Design review of a minibinder against the Caldanaerobius ribonuclease P protein component

Target sequence: MLHTIRLKRSDDFKNVFENGRYLSNEYFVVYYFKNGLNYNRVGFSSSKRIGKKVRRNRAKRLLKEVYRINEENIKKGYDIVLIARDGIFEVDFYKLQETFILTLKRGNLIAD

Starting binder, 75 residues: EEEELEKAIKKAKEYINQYKNGEITKDELWDNLLDILMELIDWFDSKGFSEEEAGPFAPEFFAVIYKEFRIELNQ

Predicted starting complex, target first:
Amino acid sequence: MLHTIRLKRSDDFKNVFENGRYLSNEYFVVYYFKNGLNYNRVGFSSSKRIGKKVRRNRAKRLLKEVYRINEENIKKGYDIVLIARDGIFEVDFYKLQETFILTLKRGNLIAD
Amino acid sequence: EEEELEKAIKKAKEYINQYKNGEITKDELWDNLLDILMELIDWFDSKGFSEEEAGPFAPEFFAVIYKEFRIELNQ
């Protein structure tokens, strides 16, 4: 079970994009912003370059899974938006997870 | 980079007009705005910009879009 609440409203995404920072790699982009709460809120999206809705939903599920598995290692109090890029299907899950952790470390989002 | 941001804003205005005309939903508008943002990020990556060099573009993009969008919603 996720310990994180899902960002579902477009207005919630606005604040992250207007005031947050982003990090990118070949597989996804992450936007993040300190939210002042004692928990995280997370949104998942995908690039249209990935293709049709079925493929975009598969890409989002990969990001959801990697987030879920690593959720306890992520610092609390952030709004986070993960956006899949078309390269996400060209890597196995272990590489995706490694890249996820390294990317979030660059943003100081990983708890010690 | 300013030229690419201007292209992105022009595309965004087209989707905003479609939303205002009832041609697309609010969720569809946000999906398309996100895709424009991802195209900008892809462009910056292709030119070798770092995340620090490219970071301000999203605030600028959404500031312009939100001013235009907000003005018409607050009638």

The binder's second and third helices cover a hydrophobic patch formed by target Phe17, Tyr22, Val29, Tyr31 and Ile83. The site also includes the target's basic Lys48, Arg49, Arg85 and Arg106. All structures and binding outcomes here are computed, and none has been checked by experiment. Each variant is made from the baseline, the best design so far, and compared with it.

The first variant changes binder aspartate 45 to glycine and arginine 70 to phenylalanine. Asp45 forms a salt bridge with target Arg85, while Arg70 has no lasting contact. The pair doesn't move predicted binding, and the baseline stays. Neither new residue engages the target, so that bridge appears dispensable.

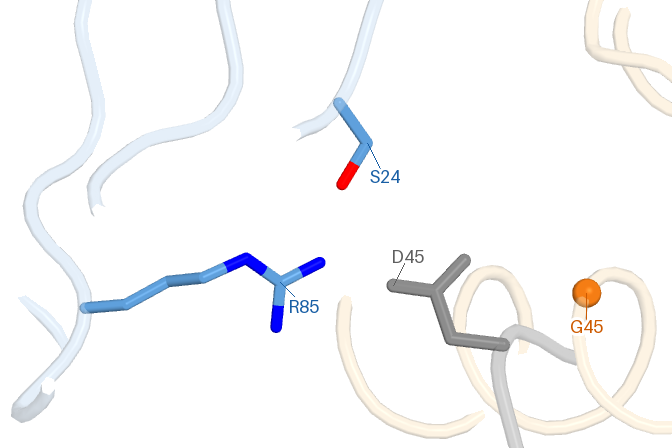
Aspartate 45 to glycine near target Ser24 and Arg85, with the old side chain gray, the new orange and target residues blue. Each close-up shows one of several predicted models, with close polar atoms joined by dashes; the discussion ignores those that don't recur across predictions.

Next come tryptophan 30 to histidine and glutamate 51 to aspartate. Trp30 touches target Ser10. Glu51 lies against target Tyr22 and Leu23, hydrogen-bonds to the Ser24 backbone and pairs with Arg106. Carrying both mutations, the binder is predicted to bind worse than the baseline. No reliable pose emerges to show why.

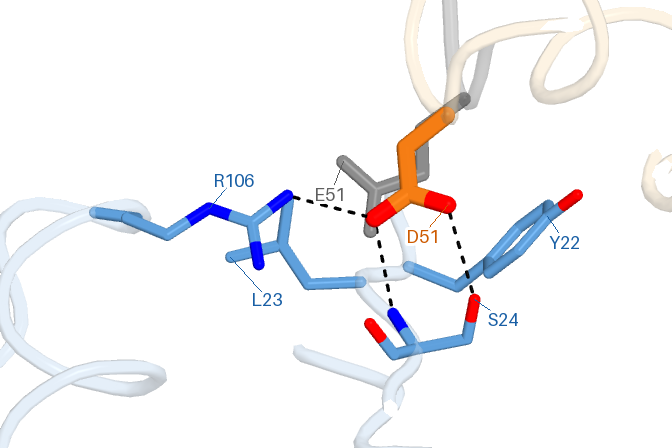
Glutamate 51 to aspartate, with target Tyr22, Leu23, Ser24 and Arg106.

Another variant takes asparagine 32 to glutamate, leucine 34 to asparagine and arginine 70 to aspartate. Asn32 hydrogen-bonds to target Lys48, and Leu34 rests on target Phe17. Under these mutations, predicted affinity goes down. The binder's placement is uncertain, though a polar amide at 34 plausibly suits the hydrophobic patch poorly.

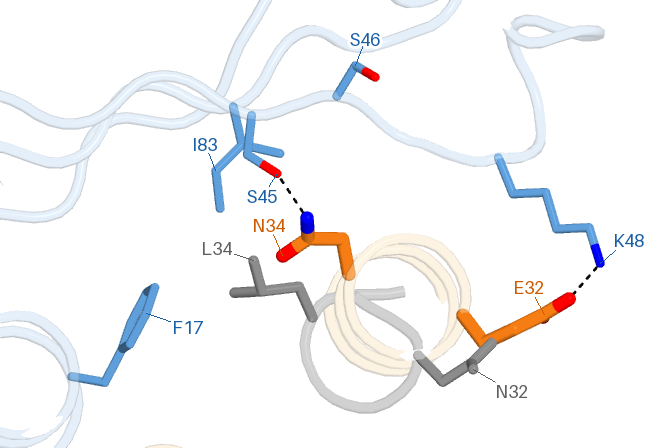
Leucine 34 to asparagine and asparagine 32 to glutamate, near target Phe17, Lys48 and Ile83.

Alanine 58 to isoleucine and phenylalanine 62 to methionine alter the third helix, where Ala58 meets target Tyr31 and Phe62 meets target Phe17 and Glu18. The modelled complex is about as stable as before, and the baseline stays. Both replacements keep those partners, and binder Leu34 gains target Ile83. Position 62 seems not to need a ring.

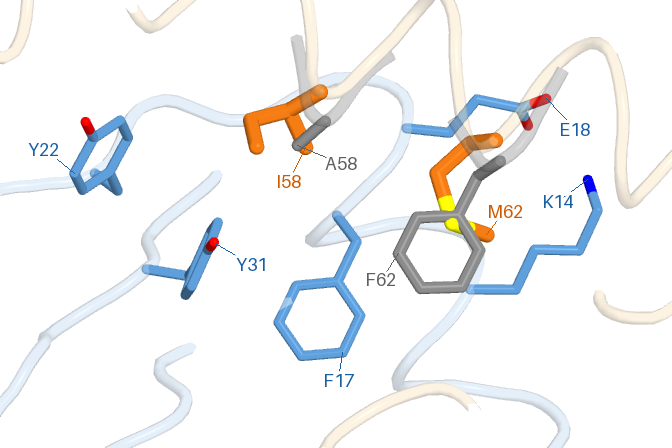
Phenylalanine 62 to methionine and alanine 58 to isoleucine, near target Phe17, Glu18 and Tyr31.

Glutamate 51 to lysine and glutamate 52 to arginine reverse the charge of the partner of target Arg106 and of a neighbor that grazes target Arg21. Introducing them lowers predicted affinity. There is no dependable pose, but repulsion from those arginines is a likely cause.

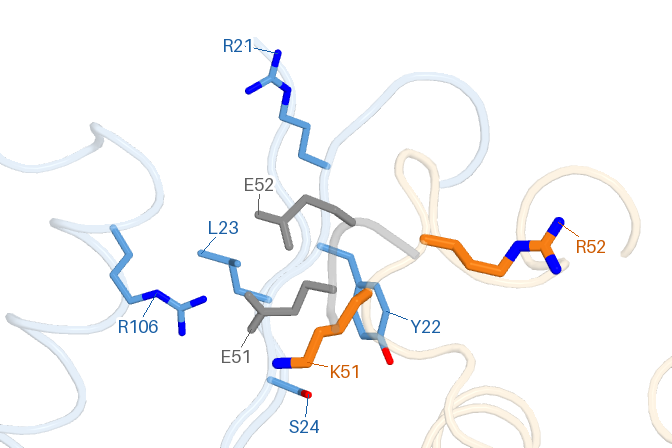
Glutamate 51 to lysine and glutamate 52 to arginine, near target Arg21 and Arg106.

Isoleucine 41 to methionine comes with tyrosine 66 to phenylalanine. Ile41 sits among target Tyr22, Val29 and Tyr31, and Tyr66 leans on target Lys14. The combination impairs predicted binding and leaves the pose unresolved. Either isoleucine's branched shape or tyrosine's hydroxyl could matter.

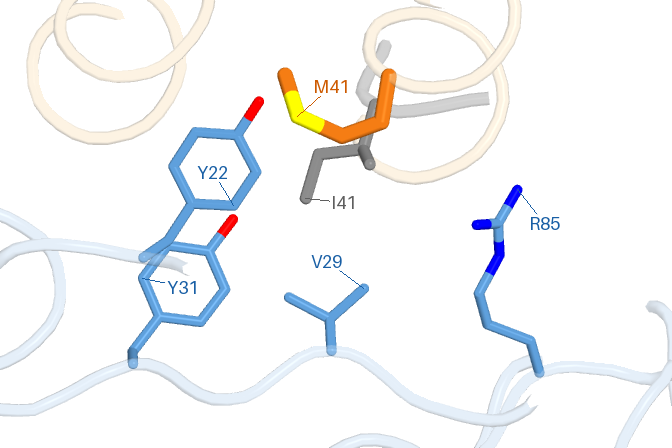
Isoleucine 41 to methionine, with target Tyr22, Val29 and Tyr31.

Leucine 34 to isoleucine and glycine 55 to glutamine change a contact with target Phe17 and a glancing one with target Tyr22, respectively. With both, the binder is expected to bind better, and it becomes the baseline. Ile34 touches target Phe17 and Ile83, while Gln55 lies along target Arg21 and Tyr22 and hydrogen-bonds to the latter's backbone. Binder Glu51 adds a bond to target Ser24, and binder Glu52 pairs with target Arg21. Added packing and polar bonds may both contribute.

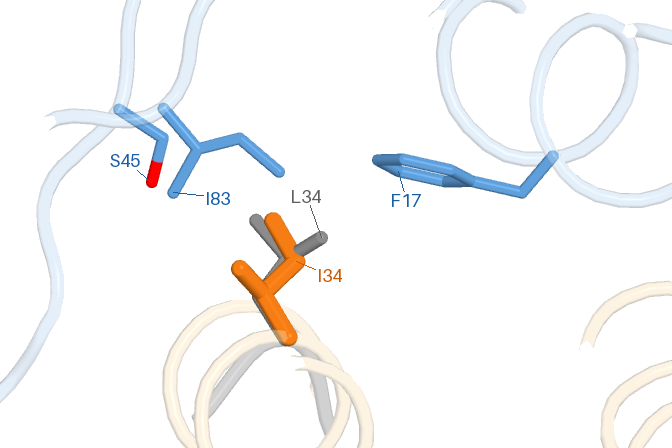
Leucine 34 to isoleucine, with target Phe17, Ser45 and Ile83.

The next variant combines lysine 26 to alanine, tryptophan 30 to serine and aspartate 35 to tyrosine. Lys26 pairs with target Asp11, Trp30 touches target Ser10 and Lys14, and Asp35 bonds to the target's Lys48 backbone. Computed affinity goes down. Ala26 and Ser30 lose contact, and Tyr35 rests on target Lys48 and Arg49 without the backbone bond. Any of these losses could be responsible.

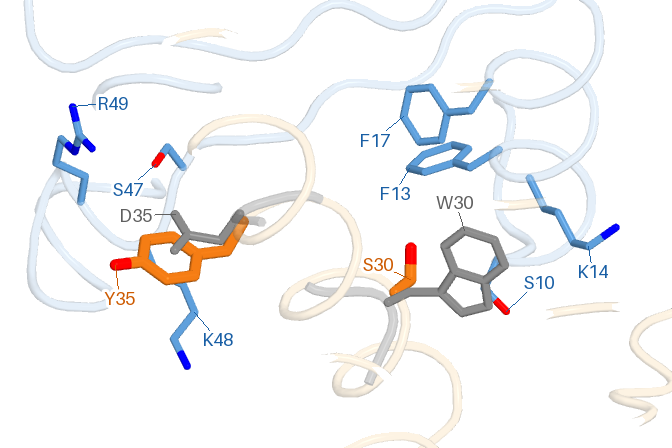
Aspartate 35 to tyrosine and tryptophan 30 to serine, near target Ser10, Lys14, Lys48 and Arg49.

Aspartate 31 to tyrosine alters a residue with no persistent contact, and glutamate 51 to glycine alters the link to target Leu23, Ser24 and Arg106. The outcome is a greatly destabilized modelled complex, with no trustworthy pose. Glycine cannot supply glutamate's side-chain bonds and may also loosen the helix.

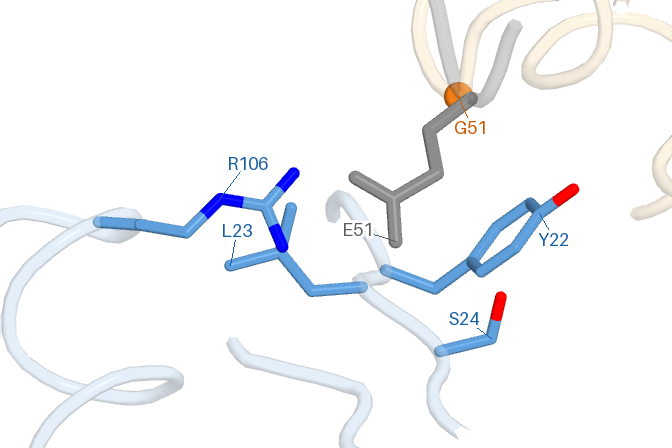
Glutamate 51 to glycine, with target Leu23, Ser24 and Arg106.

Glutamate 51 to aspartate returns, facing target Ser24 and Arg106, now with alanine 58 to tyrosine at the contact with target Tyr31. Introducing them lowers expected affinity. Asp51 keeps glutamate's bonds, while Tyr58 engages target Tyr22 instead. Binder Asp35 loses its backbone bond, Glu52 its salt bridge and Ala54 its contact with target Tyr22, suggesting that the large ring or shorter acid shifts the binder.

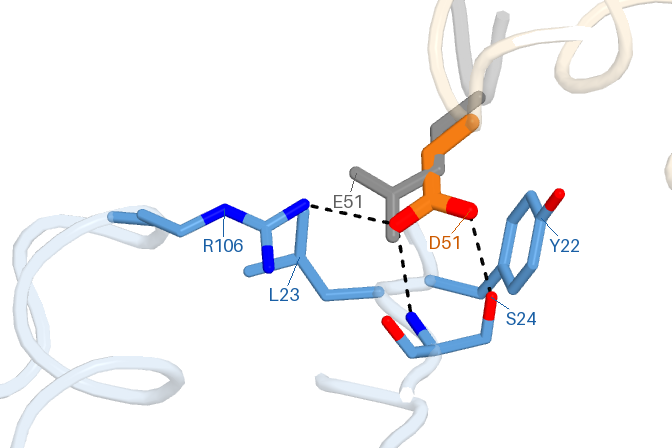
Glutamate 51 to aspartate, beside target Tyr22, Ser24 and Arg106.

Aspartate 35 to glutamate accompanies methionine 38 to leucine. Asp35 holds the backbone of target Lys48, and Met38 touches target Val29, Ile83 and Arg85. The pair is worth a look, because it improves predicted binding, and it is carried forward. Glu35 keeps the backbone bond and adds a bond to target Ser47, while Leu38 meets target Val29, Ser47 and Ile83. Binder Asp31 gains a salt bridge to target Arg56 as binder Asp45 loses its own. Longer reach at 35 and a branched residue at 38 may fit better around Ser47.

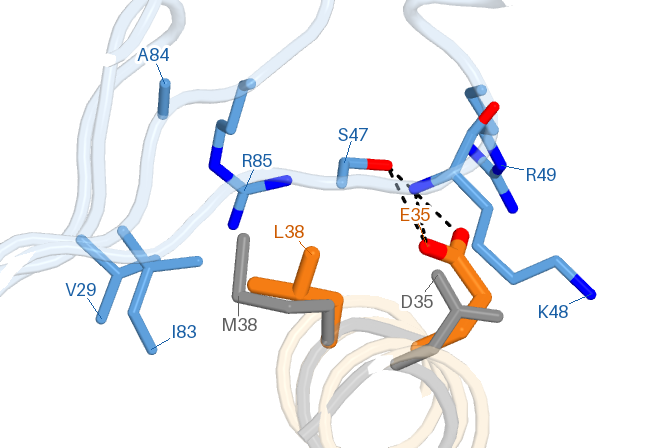
Methionine 38 to leucine and aspartate 35 to glutamate, near target Val29, Ser47, Lys48 and Ile83.

Glutamate 35 to glutamine and leucine 38 to arginine revisit those contacts around target Ser47, alongside glutamate 72 to isoleucine, at a residue that only brushes target Ser10. Carrying these, the binder is predicted to bind far worse. It cannot be placed reliably, but a positive charge facing hydrophobic residues amid basic neighbors is a likely liability.

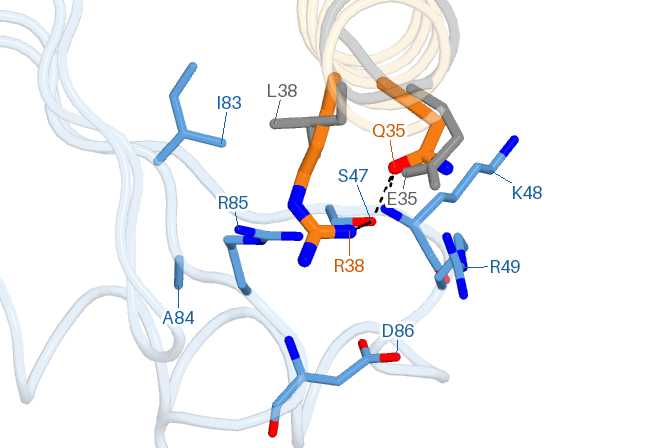
Leucine 38 to arginine and glutamate 35 to glutamine, near target Ser47, Lys48, Ile83 and Arg85.

Aspartate 42 to asparagine and asparagine 74 to leucine affect, respectively, a salt bridge to target Arg85 and a contact with target Phe13. Under them, predicted affinity holds steady, and the baseline stays. Leu74 loses contact, while Asn42 hydrogen-bonds to Arg85, which may stand in for the charge pair.

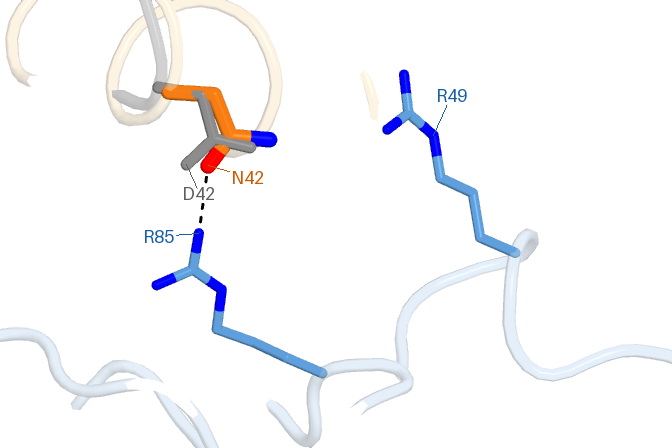
Aspartate 42 to asparagine, with target Arg49 and Arg85.

Another variant takes lysine 7 to alanine, alanine 58 to methionine and proline 59 to serine. Lys7 has no regular target partner, Ala58 touches target Tyr31, and Pro59 touches target Glu18. The result is a more stable modelled complex and a new baseline. Ala7 stays out of contact, Met58 lies on target Tyr22, and Ser59 bonds to the target's Glu18 backbone. Binder Gln55 adds a bond to the backbone of target Gly20, and binder Phe62 and Ala63 reach Glu18. Closer seating of this helix may outweigh the loss of binder Glu52's salt bridge.

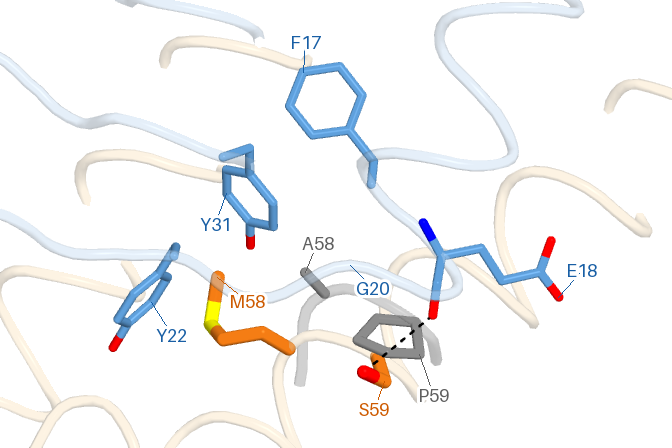
Proline 59 to serine and alanine 58 to methionine, near target Glu18, Gly20, Tyr22 and Tyr31.

Leucine 37 to tyrosine comes with methionine 58 to isoleucine. Leu37 rests on target Phe17 and Tyr31, and Met58 on target Tyr22. Introducing both sharply lowers predicted affinity. Ile58 keeps its partner, but Tyr37 trades target Phe17 for Val29 and Ile83, and binder Leu38 loses Val29. Crowding at 37 seems the likelier cause, since Ile58 is tolerated in an earlier setting.

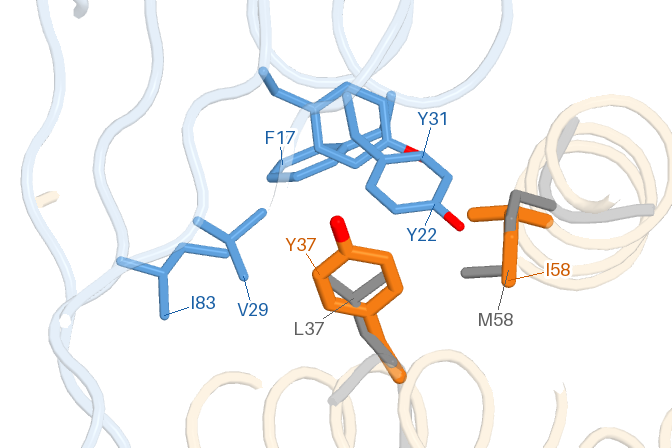
Leucine 37 to tyrosine and methionine 58 to isoleucine, near target Phe17, Tyr22, Val29 and Tyr31.

Tryptophan 30 to phenylalanine, glutamate 35 to threonine and glutamate 51 to aspartate come together. Trp30 touches target Ser10, Glu35 holds target Ser47 and Lys48, and Glu51 bonds to target Ser24 and Arg106. The set impairs predicted binding. Phe30 moves to target Phe13 and Phe17, Thr35 misses Ser47, and Asp51 keeps its partners. Binder Gln55 and Ser59 lose their bonds to target Gly20 and Glu18, perhaps because shorter side chains reseat the helices.

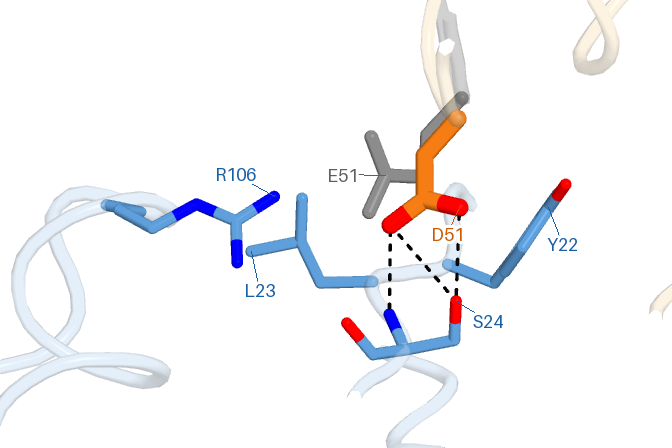
Glutamate 51 to aspartate, against target Tyr22, Leu23, Ser24 and Arg106.

The best design overall carries lysine 7 to alanine, leucine 34 to isoleucine, aspartate 35 to glutamate, methionine 38 to leucine, glycine 55 to glutamine, alanine 58 to methionine and proline 59 to serine. It is predicted to bind far better than the start, with a confidently modelled interface.

Final binder: EEEELEAAIKKAKEYINQYKNGEITKDELWDNLIEILLELIDWFDSKGFSEEEAQPFMSEFFAVIYKEFRIELNQ

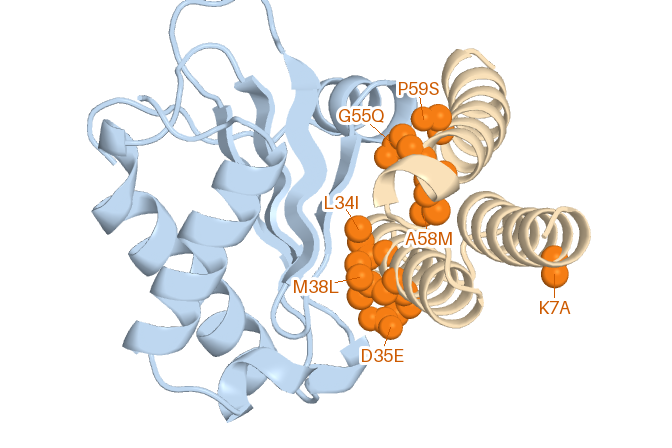
The final complex, with the target pale blue, the binder pale orange and side chains that differ from the start as orange spheres.

The predictions favor branched aliphatic residues at binder positions 34, 37, 38 and 41 over the target's hydrophobic patch. Around them, they favor acids: Glu35 for target Ser47 and Lys48, Glu51 for target Ser24 and Arg106, and Asp31 for target Arg56. On the third helix, they favor Met58 against target Tyr22, with polar Gln55 and Ser59 bonding to the target's backbone. The charges at binder positions 42 and 45 and the ring at 62 look optional.

The predictions disfavor variants with asparagine at binder position 34, tyrosine at 37, arginine at 38 or a non-acidic residue at 35, and every variant that replaces Trp30 or Glu51. Because all mutations come in groups, these position-by-position preferences remain inferences.